# Nanobody variants against a bacterial putative Se/S carrier protein-like domain

The target is a putative Se/S carrier protein-like domain-containing protein from bacteria.

Target sequence: MSCPTELLFTFRSSHDALKFARDSHNAGYKHEIVPTPRAVASECGFAILIHESENESIYEFAKTKDFRFEKIYRVFFDKGAKIYECCN

Starting nanobody, numbered sequentially along the chain: QVQLVESGGGSVQAGGSLRLSCAASGSTSSLKILGWFRQAPGKEREGVAALFRDYGVTYYANSVKGRFTVSLDNAKNTVYLQMNSLKPEDTALYYCAADRSDDFLKILHAELDYWGQGTQVTVSA

In silico complex, binder last:
Amino acid sequence: MSCPTELLFTFRSSHDALKFARDSHNAGYKHEIVPTPRAVASECGFAILIHESENESIYEFAKTKDFRFEKIYRVFFDKGAKIYECCN
Amino acid sequence: QVQLVESGGGSVQAGGSLRLSCAASGSTSSLKILGWFRQAPGKEREGVAALFRDYGVTYYANSVKGRFTVSLDNAKNTVYLQMNSLKPEDTALYYCAADRSDDFLKILHAELDYWGQGTQVTVSA
Repeated sequence: MSCPTELLFTFRSSHDALKFARDSHNAGYKHEIVPTPRAVASECGFAILIHESENESIYEFAKTKDFRFEKIYRVFFDKGAKIYECCN
Repeated sequence: QVQLVESGGGSVQAGGSLRLSCAASGSTSSLKILGWFRQAPGKEREGVAALFRDYGVTYYANSVKGRFTVSLDNAKNTVYLQMNSLKPEDTALYYCAADRSDDFLKILHAELDYWGQGTQVTVSA
């Protein structure tokens, strides 16, 4: 399932989110800290958006670093609406 | 115990640039969030850019991403906001703010513990 789209990672705490953001930054991934979208259920008020190309390495990065993220969403536009599709 | 003093505001035409400075004094080593907020007339105060010091990562509001850059000069205890490609919609009173926690919700609700007095930025068409 490879789609050159943005990935939104959600977390249960600000600490877990900020740690993921720091480690993603240090690994060279383009990321953004964003308010958790209302369409996405999460206990943390912020999420981390990864600007992924067609490279699947971000999934391996996330798995091998033992990060404590909650959910991953694929983010794309469909007919002008932003869609969040859970991947896990 | 922490004081924040902004400077660098002023008037500029659309497309121009300004750099805001925020001199921090007092017990500044404990600050974990340092950033900039703004309030336009008739609107609520909103977060513009923030630096999470312990993590070395930054937050930007969608409306300023790609145009504004927040940075910290530790030697001078000074936080900067470089504002490029300014638009009339950027007109507001800009506040420096800081907090001893790294709680994202304080940014979203503009509930940081320490605030400057503000510096006016006016962008004419």

All structures and outcomes here come from computed predictions, not from measurements of binding.

## Tyr55→Glu

The starting design is the current lead. Its CDR2 residue Tyr55 hydrogen-bonds to target His15 and rests against Leu18, Lys19 and Arg22 on the same helix. What happens with glutamate there?

Prediction: Computed binding goes down sharply, and no reliable complex emerges. Glutamate might seem to suit the target's lysine and arginine, but its charge probably cannot replace a broad ring lying along the helix.

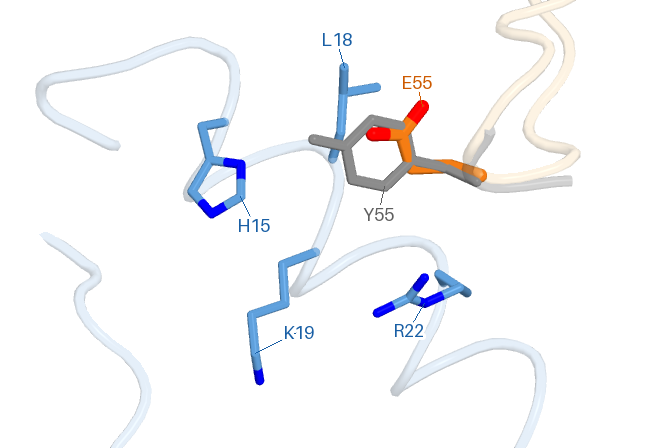
Tyr55→Glu beside target His15, Leu18, Lys19 and Arg22, with the old side chain gray, the new one orange and target residues blue. Each close-up shows one of several predicted models, with close polar atoms joined by dashes; some don't hold up in repeat predictions, and the text doesn't count them.

## Tyr59→Leu

Binder Tyr59, also in CDR2, lies against Ile33 on a target strand. How does leucine compare?

Prediction: The variant ranks lower and is set aside. Leu59 still meets Ile33, but binder Phe52 and Val57 lose touch with that residue, and binder Tyr55 with target Arg22. The cost may come from CDR2 settling differently in this design.

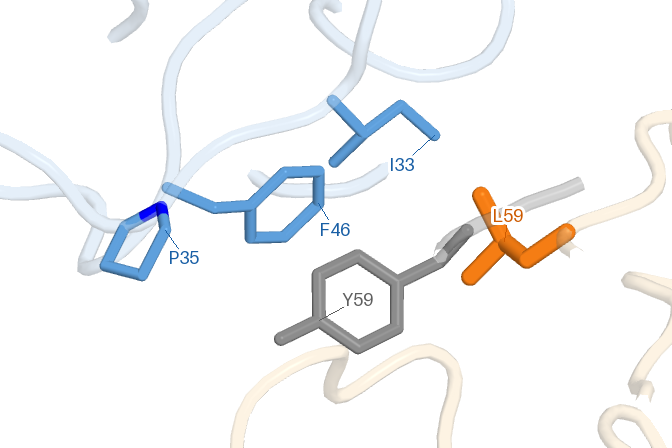
Tyr59→Leu with target Ile33, Pro35 and Phe46.

## Tyr55→Asn and Phe104→Ile

Binder Tyr55 lies along the target helix from His15 to Arg22, while Phe104 in CDR3 contacts target Ile33 and Phe46. What follows from pairing asparagine at 55 with isoleucine at 104?

Prediction: Predicted affinity falls steeply, leaving the binder without a dependable placement. Both edits trade an aromatic ring for something smaller and plausibly reduce packing, though their effects cannot be separated.

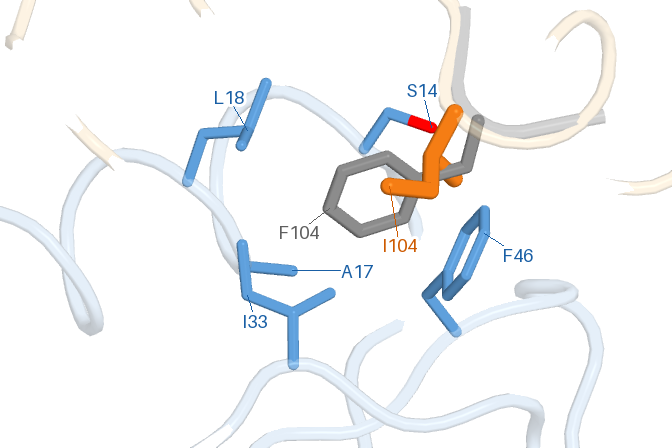
Phe104→Ile overlaid on the earlier design's pose, with target Ser14, Ala17, Leu18, Ile33 and Phe46.

## Val57→Thr and Leu108→Phe

Val57 in CDR2 touches target Ala21, Arg22 and Ile33, and Leu108 in CDR3 touches target Pro35. How does the binder fare with threonine at 57 and phenylalanine at 108?

Prediction: Predicted binding is stronger, and this variant becomes the current lead. Thr57 keeps Ala21 and Arg22 but gives up Ile33, while Phe108 spreads across target Ile33, Val34 and Pro35. Binder Asp102 gains hydrogen bonds to target Ser14, including through backbone, and binder Tyr55 trades packing on target Arg22 for packing on His15. Wider coverage of a nonpolar stretch by the new ring is a plausible explanation, but neither edit is tested alone.

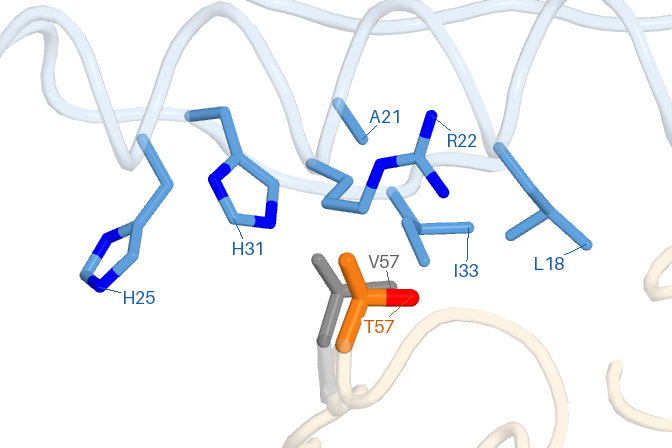
Val57→Thr with target Leu18, Ala21, Arg22, His25, His31 and Ile33.

## Thr57→Lys and Thr58→Gln

Binder Thr57 sits against target Ala21 and Arg22, and its neighbor Thr58 only grazes target His31 and Ile33. What do lysine and glutamine do in their places?

Prediction: The pair ranks far lower, with no trustworthy docking arrangement. Lysine would bring length and positive charge close to target Arg22, which may be unfavorable, but the glutamine could also contribute.

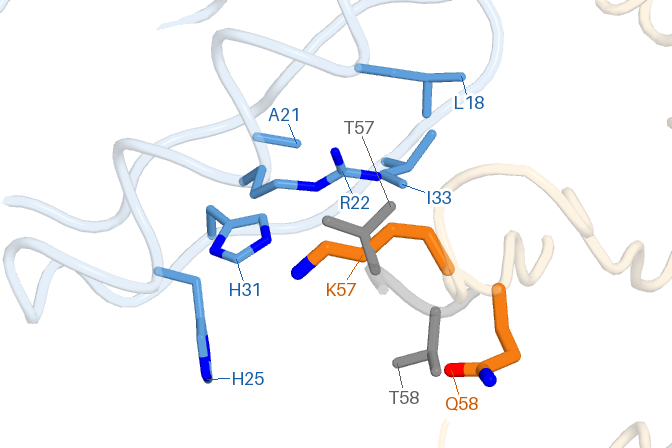
Thr57→Lys and Thr58→Gln with target Ala21, Arg22, His31 and Ile33.

## Tyr55→Gln and Asp102→Tyr

In the current lead, Tyr55 hydrogen-bonds to target His15 and lies against it, Leu18 and Lys19. Asp102 in CDR3 hydrogen-bonds to target Ser14 and touches Leu18. What if 55 becomes glutamine and 102 tyrosine?

Prediction: Predicted binding is much weaker, and the model finds no convincing fit. Either edit could be responsible, since one removes a ring from the helix and the other replaces a short polar partner of Ser14 with a bulky one. Every variant lacking Tyr55 has fared poorly, though only glutamate is tested alone.

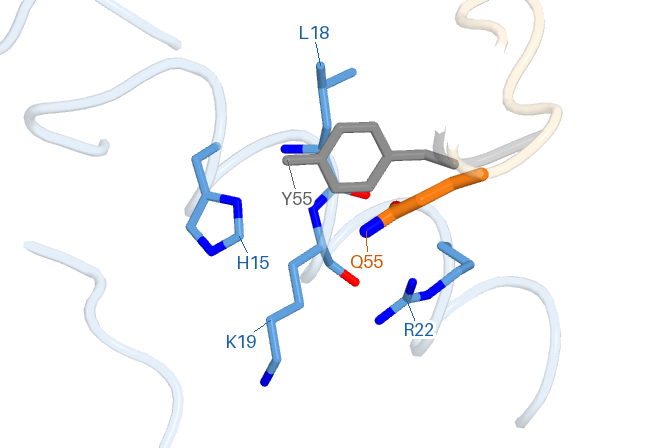
Tyr55→Gln superimposed on the earlier design's pose, with target His15, Leu18, Lys19 and Arg22.

## Phe104→Thr and Phe108→Leu

Binder Phe104 now nestles among target Ser14, Ala17, Leu18, Ile33, Phe46 and Ile48, while Phe108 covers target Ile33, Val34 and Pro35. What comes of threonine at 104 with a return to leucine at 108?

Prediction: Computed binding drops a long way, and the binder's placement becomes uncertain. Because the starting design docks with Leu108, suspicion falls mainly on the small, polar threonine in a largely hydrophobic pocket. This pair cannot establish that.

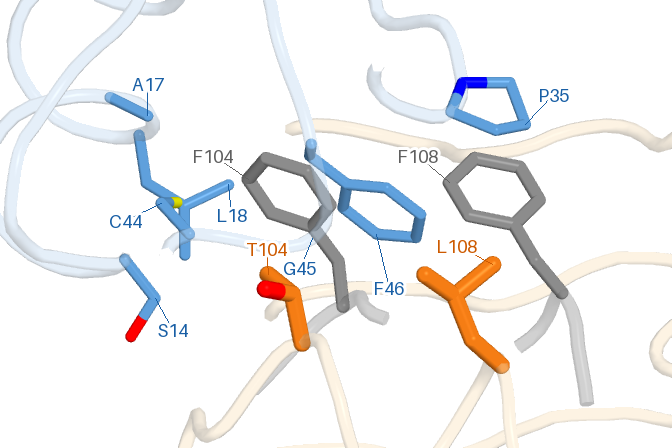
Phe104→Thr and Phe108→Leu with target Ser14, Ala17, Leu18, Pro35 and Phe46.

## Thr57→Tyr

Binder Thr57 meets the target helix at Ala21 and Arg22. What is the effect of an aromatic side chain here?

Prediction: Predicted affinity falls substantially, so threonine stays. Tyr57 keeps those contacts, reaches target His31 and Ile33, and hydrogen-bonds to His31. Binder Asn62 also gains a hydrogen bond to target Glu32. However, binder Phe52 and Tyr59 come away from Ile33, and the salt bridge from framework Lys65 to Glu32 breaks. The large ring seems to make its contacts at the expense of more useful ones.

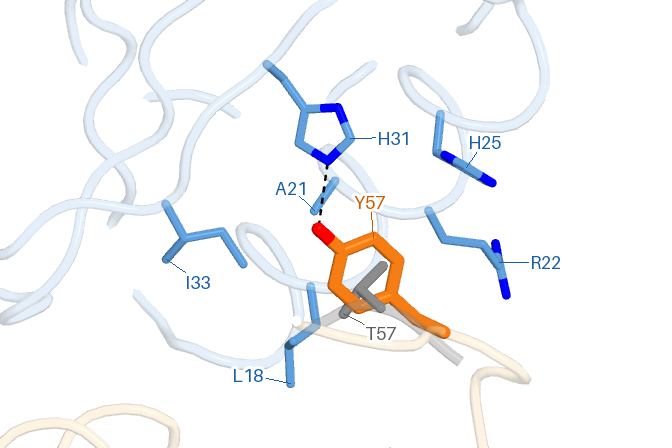
Thr57→Tyr with target Ala21, Arg22, His31 and Ile33.

## Leu105→Trp

Leu105 in the binder's CDR3 rests on target Gly45 and Phe46, where a loop runs into a strand. How does tryptophan fare?

Prediction: This variant ranks well below the current lead and yields no credible complex. A wide, rigid ring system may be hard to accommodate so near the target backbone.

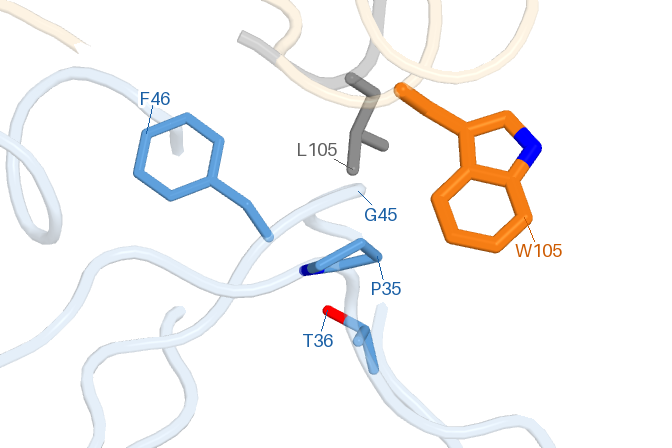
Leu105→Trp with target Pro35, Thr36, Gly45 and Phe46.

## Phe52→Leu and Phe108→Met

Phe52 in CDR2 spans Leu18 on the target helix and Ile33 on the strand, and binder Phe108 lies over target Ile33, Val34 and Pro35. What happens with leucine at 52 and methionine at 108?

Prediction: Computed binding goes down heavily, with no well-defined pose. Both replacements remain hydrophobic, so shape may matter around Ile33, but this variant cannot show which edit does the harm.

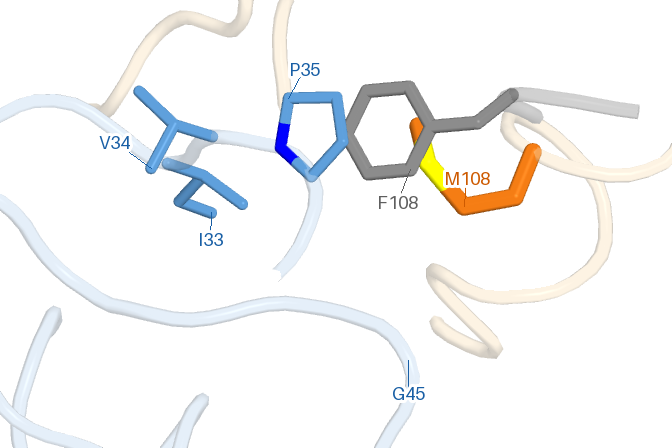
Phe108→Met with target Ile33, Val34, Pro35 and Gly45.

## Leu105→Arg

Binder Leu105 contacts target Gly45 and Phe46 through packing alone. What does arginine do in this spot?

Prediction: Predicted affinity rises, and Arg105 joins Thr57 and Phe108 in the current lead. It loses the Gly45 contact but still lies against Phe46, and it forms a hydrogen bond to the backbone of target Cys44. Unlike tryptophan, arginine has a slender, flexible stem, which probably lets it keep the packing while delivering a hydrogen-bond donor to the loop.

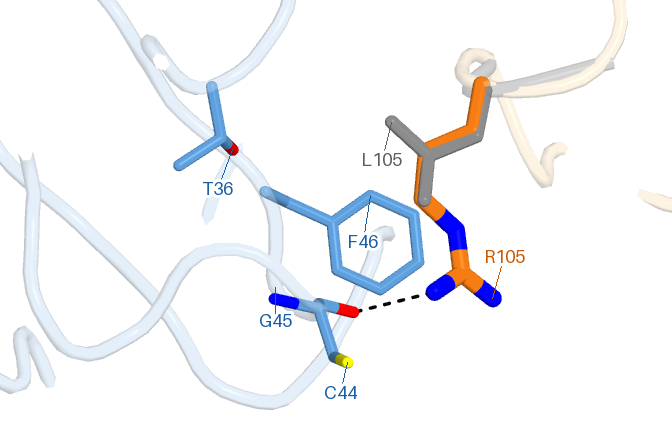
Leu105→Arg with target Thr36, Cys44, Gly45 and Phe46.

## Phe52→Leu

Binder Phe52 still bridges target Leu18 and Ile33. What does leucine do here as the only edit?

Prediction: Predicted binding is far weaker, and no reliable pose is found. Leucine likely lacks the reach and flat face needed to fill the space between helix and strand. This edit could therefore account for the earlier result with Met108, although methionine's own effect remains unknown.

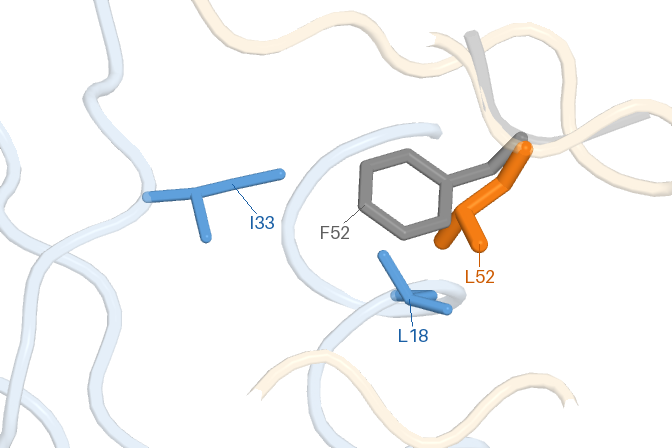
Phe52→Leu placed on the earlier design's pose, with target Leu18 and Ile33.

## Tyr59→Leu alongside Thr57, Arg105 and Phe108

Binder Tyr59 continues to lean on target Ile33. How does leucine compare in the current lead?

Prediction: Computed binding is essentially unchanged, and Tyr59 is retained. Leu59 maintains the Ile33 contact, while binder Lys65 stops packing against target Glu32. The CDR2 contact losses seen in the starting design do not recur, suggesting that the cost of this edit depends on the rest of the binder.

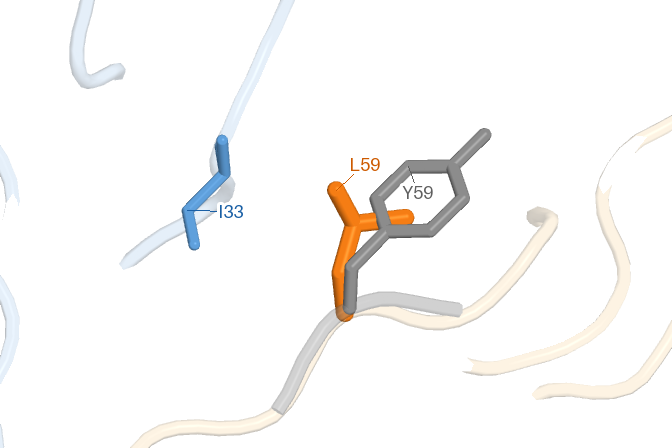
Tyr59→Leu next to target Ile33.

## Arg100→Pro

Arg100 lies in the binder's CDR3 and has no consistent contact with the target. What does proline change?

Prediction: The variant ranks about level with the current lead and is not carried forward. Pro100 makes no lasting target contact either. The loop apparently tolerates both the lost charge and a more restricted backbone at this point.

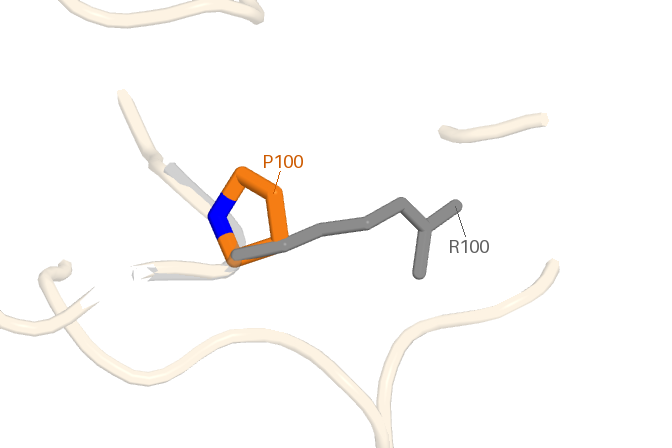
Arg100→Pro, with no target residue close enough to be drawn.

## Phe104→His

Binder Phe104 occupies the pocket formed by target Ser14, Ala17, Leu18, Ile33, Phe46 and Ile48. How does histidine's ring compare?

Prediction: Predicted affinity falls a great deal, and the complex can no longer be modelled with confidence. Histidine is smaller and more polar, probably a poor match for these mostly nonpolar walls. This single edit shows that position 104 is sensitive, consistent with the paired variants carrying isoleucine or threonine.

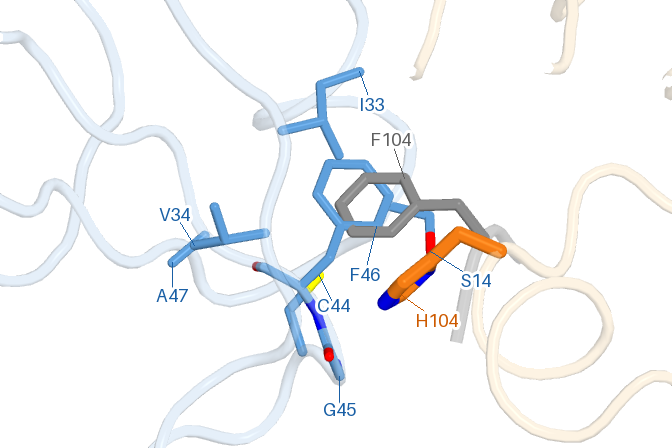
Phe104→His with target Ser14, Ile33, Phe46 and Ala47.

## Phe108→Pro

Binder Phe108 covers target Ile33, Val34 and Pro35 at the end of a strand. What results from proline here?

Prediction: The variant ranks much lower and has no dependable pose. Proline offers little reach and also constrains the backbone, so lost packing, a distorted CDR3 or both may be involved.

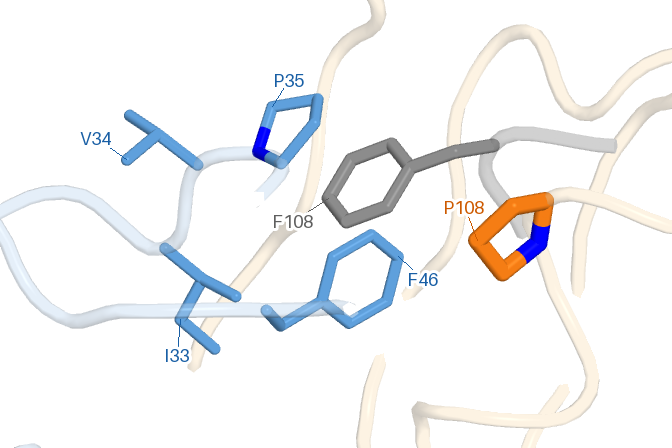
Phe108→Pro with target Ile33, Val34, Pro35 and Phe46.

## Asp103→Gly

Asp103, in the binder's CDR3, sits against target Phe46. What happens when it becomes glycine?

Prediction: Computed binding goes down steeply, without a convincing docked structure. The Phe46 contact alone hardly explains so large a drop. Aspartate may help hold the loop in the shape that presents binder Asp102 and Phe104, a shape glycine could loosen.

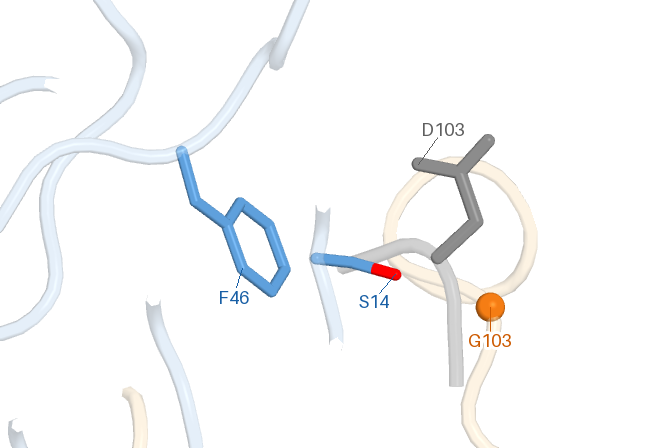
Asp103→Gly with target Ser14 and Phe46.

## Asp103→Pro

Binder Asp103 touches target Phe46, between binder Asp102 and Phe104. How does proline fare in its place?

Prediction: Predicted binding is much weaker, and the pose is again unresolved. A flexible and a rigid replacement give the same result, hinting that the loop needs the aspartate side chain or a backbone geometry that neither substitute favors.

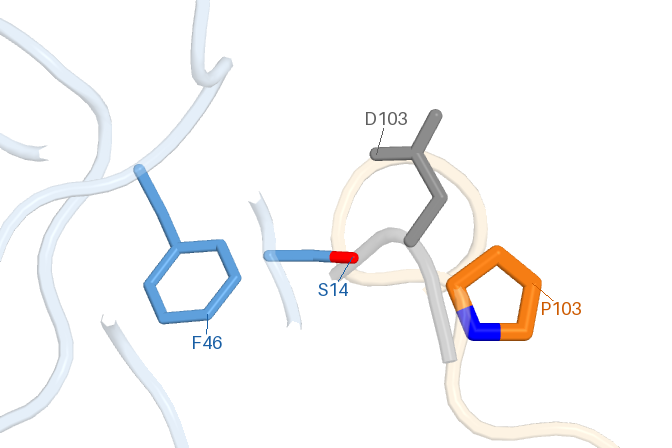
Asp103→Pro with target Ser14 and Phe46.

## The resulting design and what the target favors

The best design overall carries Val57→Thr, Leu105→Arg and Leu108→Phe. It ranks far higher than the starting nanobody, although its predicted interface is only moderately confident.

Final sequence: QVQLVESGGGSVQAGGSLRLSCAASGSTSSLKILGWFRQAPGKEREGVAALFRDYGTTYYANSVKGRFTVSLDNAKNTVYLQMNSLKPEDTALYYCAADRSDDFRKIFHAELDYWGQGTQVTVSA

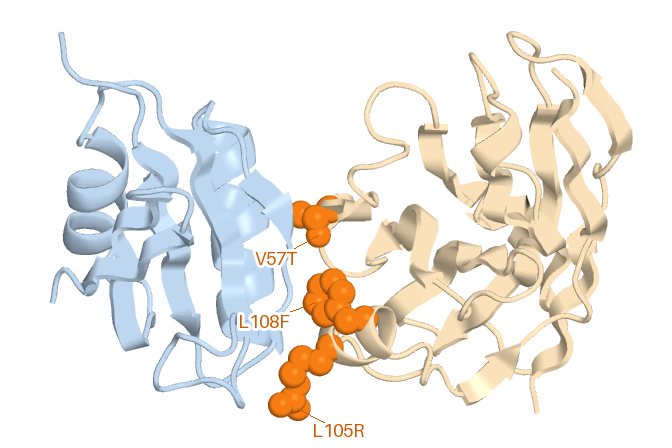
The whole final complex, with the target pale blue, the binder pale orange and side chains that differ from the start shown as orange spheres.

The predictions favor aromatic side chains over the target's helix and neighboring strands. Binder Phe52 spans target Leu18 and Ile33, Tyr55 lies along the helix with a hydrogen bond to target His15, and Phe104 fills the pocket bounded by target Leu18, Ile33 and Phe46. Phe108 extends coverage to target Pro35, though its benefit is seen only together with Thr57.

Around this core, they favor a compact residue at binder position 57 and a flexible hydrogen-bond donor, arginine, at 105 to reach the backbone of target Cys44. They also support keeping binder Asp103. Binder Asp102 pairs with target Ser14, and binder Lys65 with target Glu32, but neither is edited alone. Binder position 100 tolerates proline and position 59 can tolerate leucine, with no predicted gain.

The changes to avoid, by these predictions, are smaller or more polar replacements for the core rings, bulky aromatics at 57 or 105, glycine or proline at 103, and proline at 108.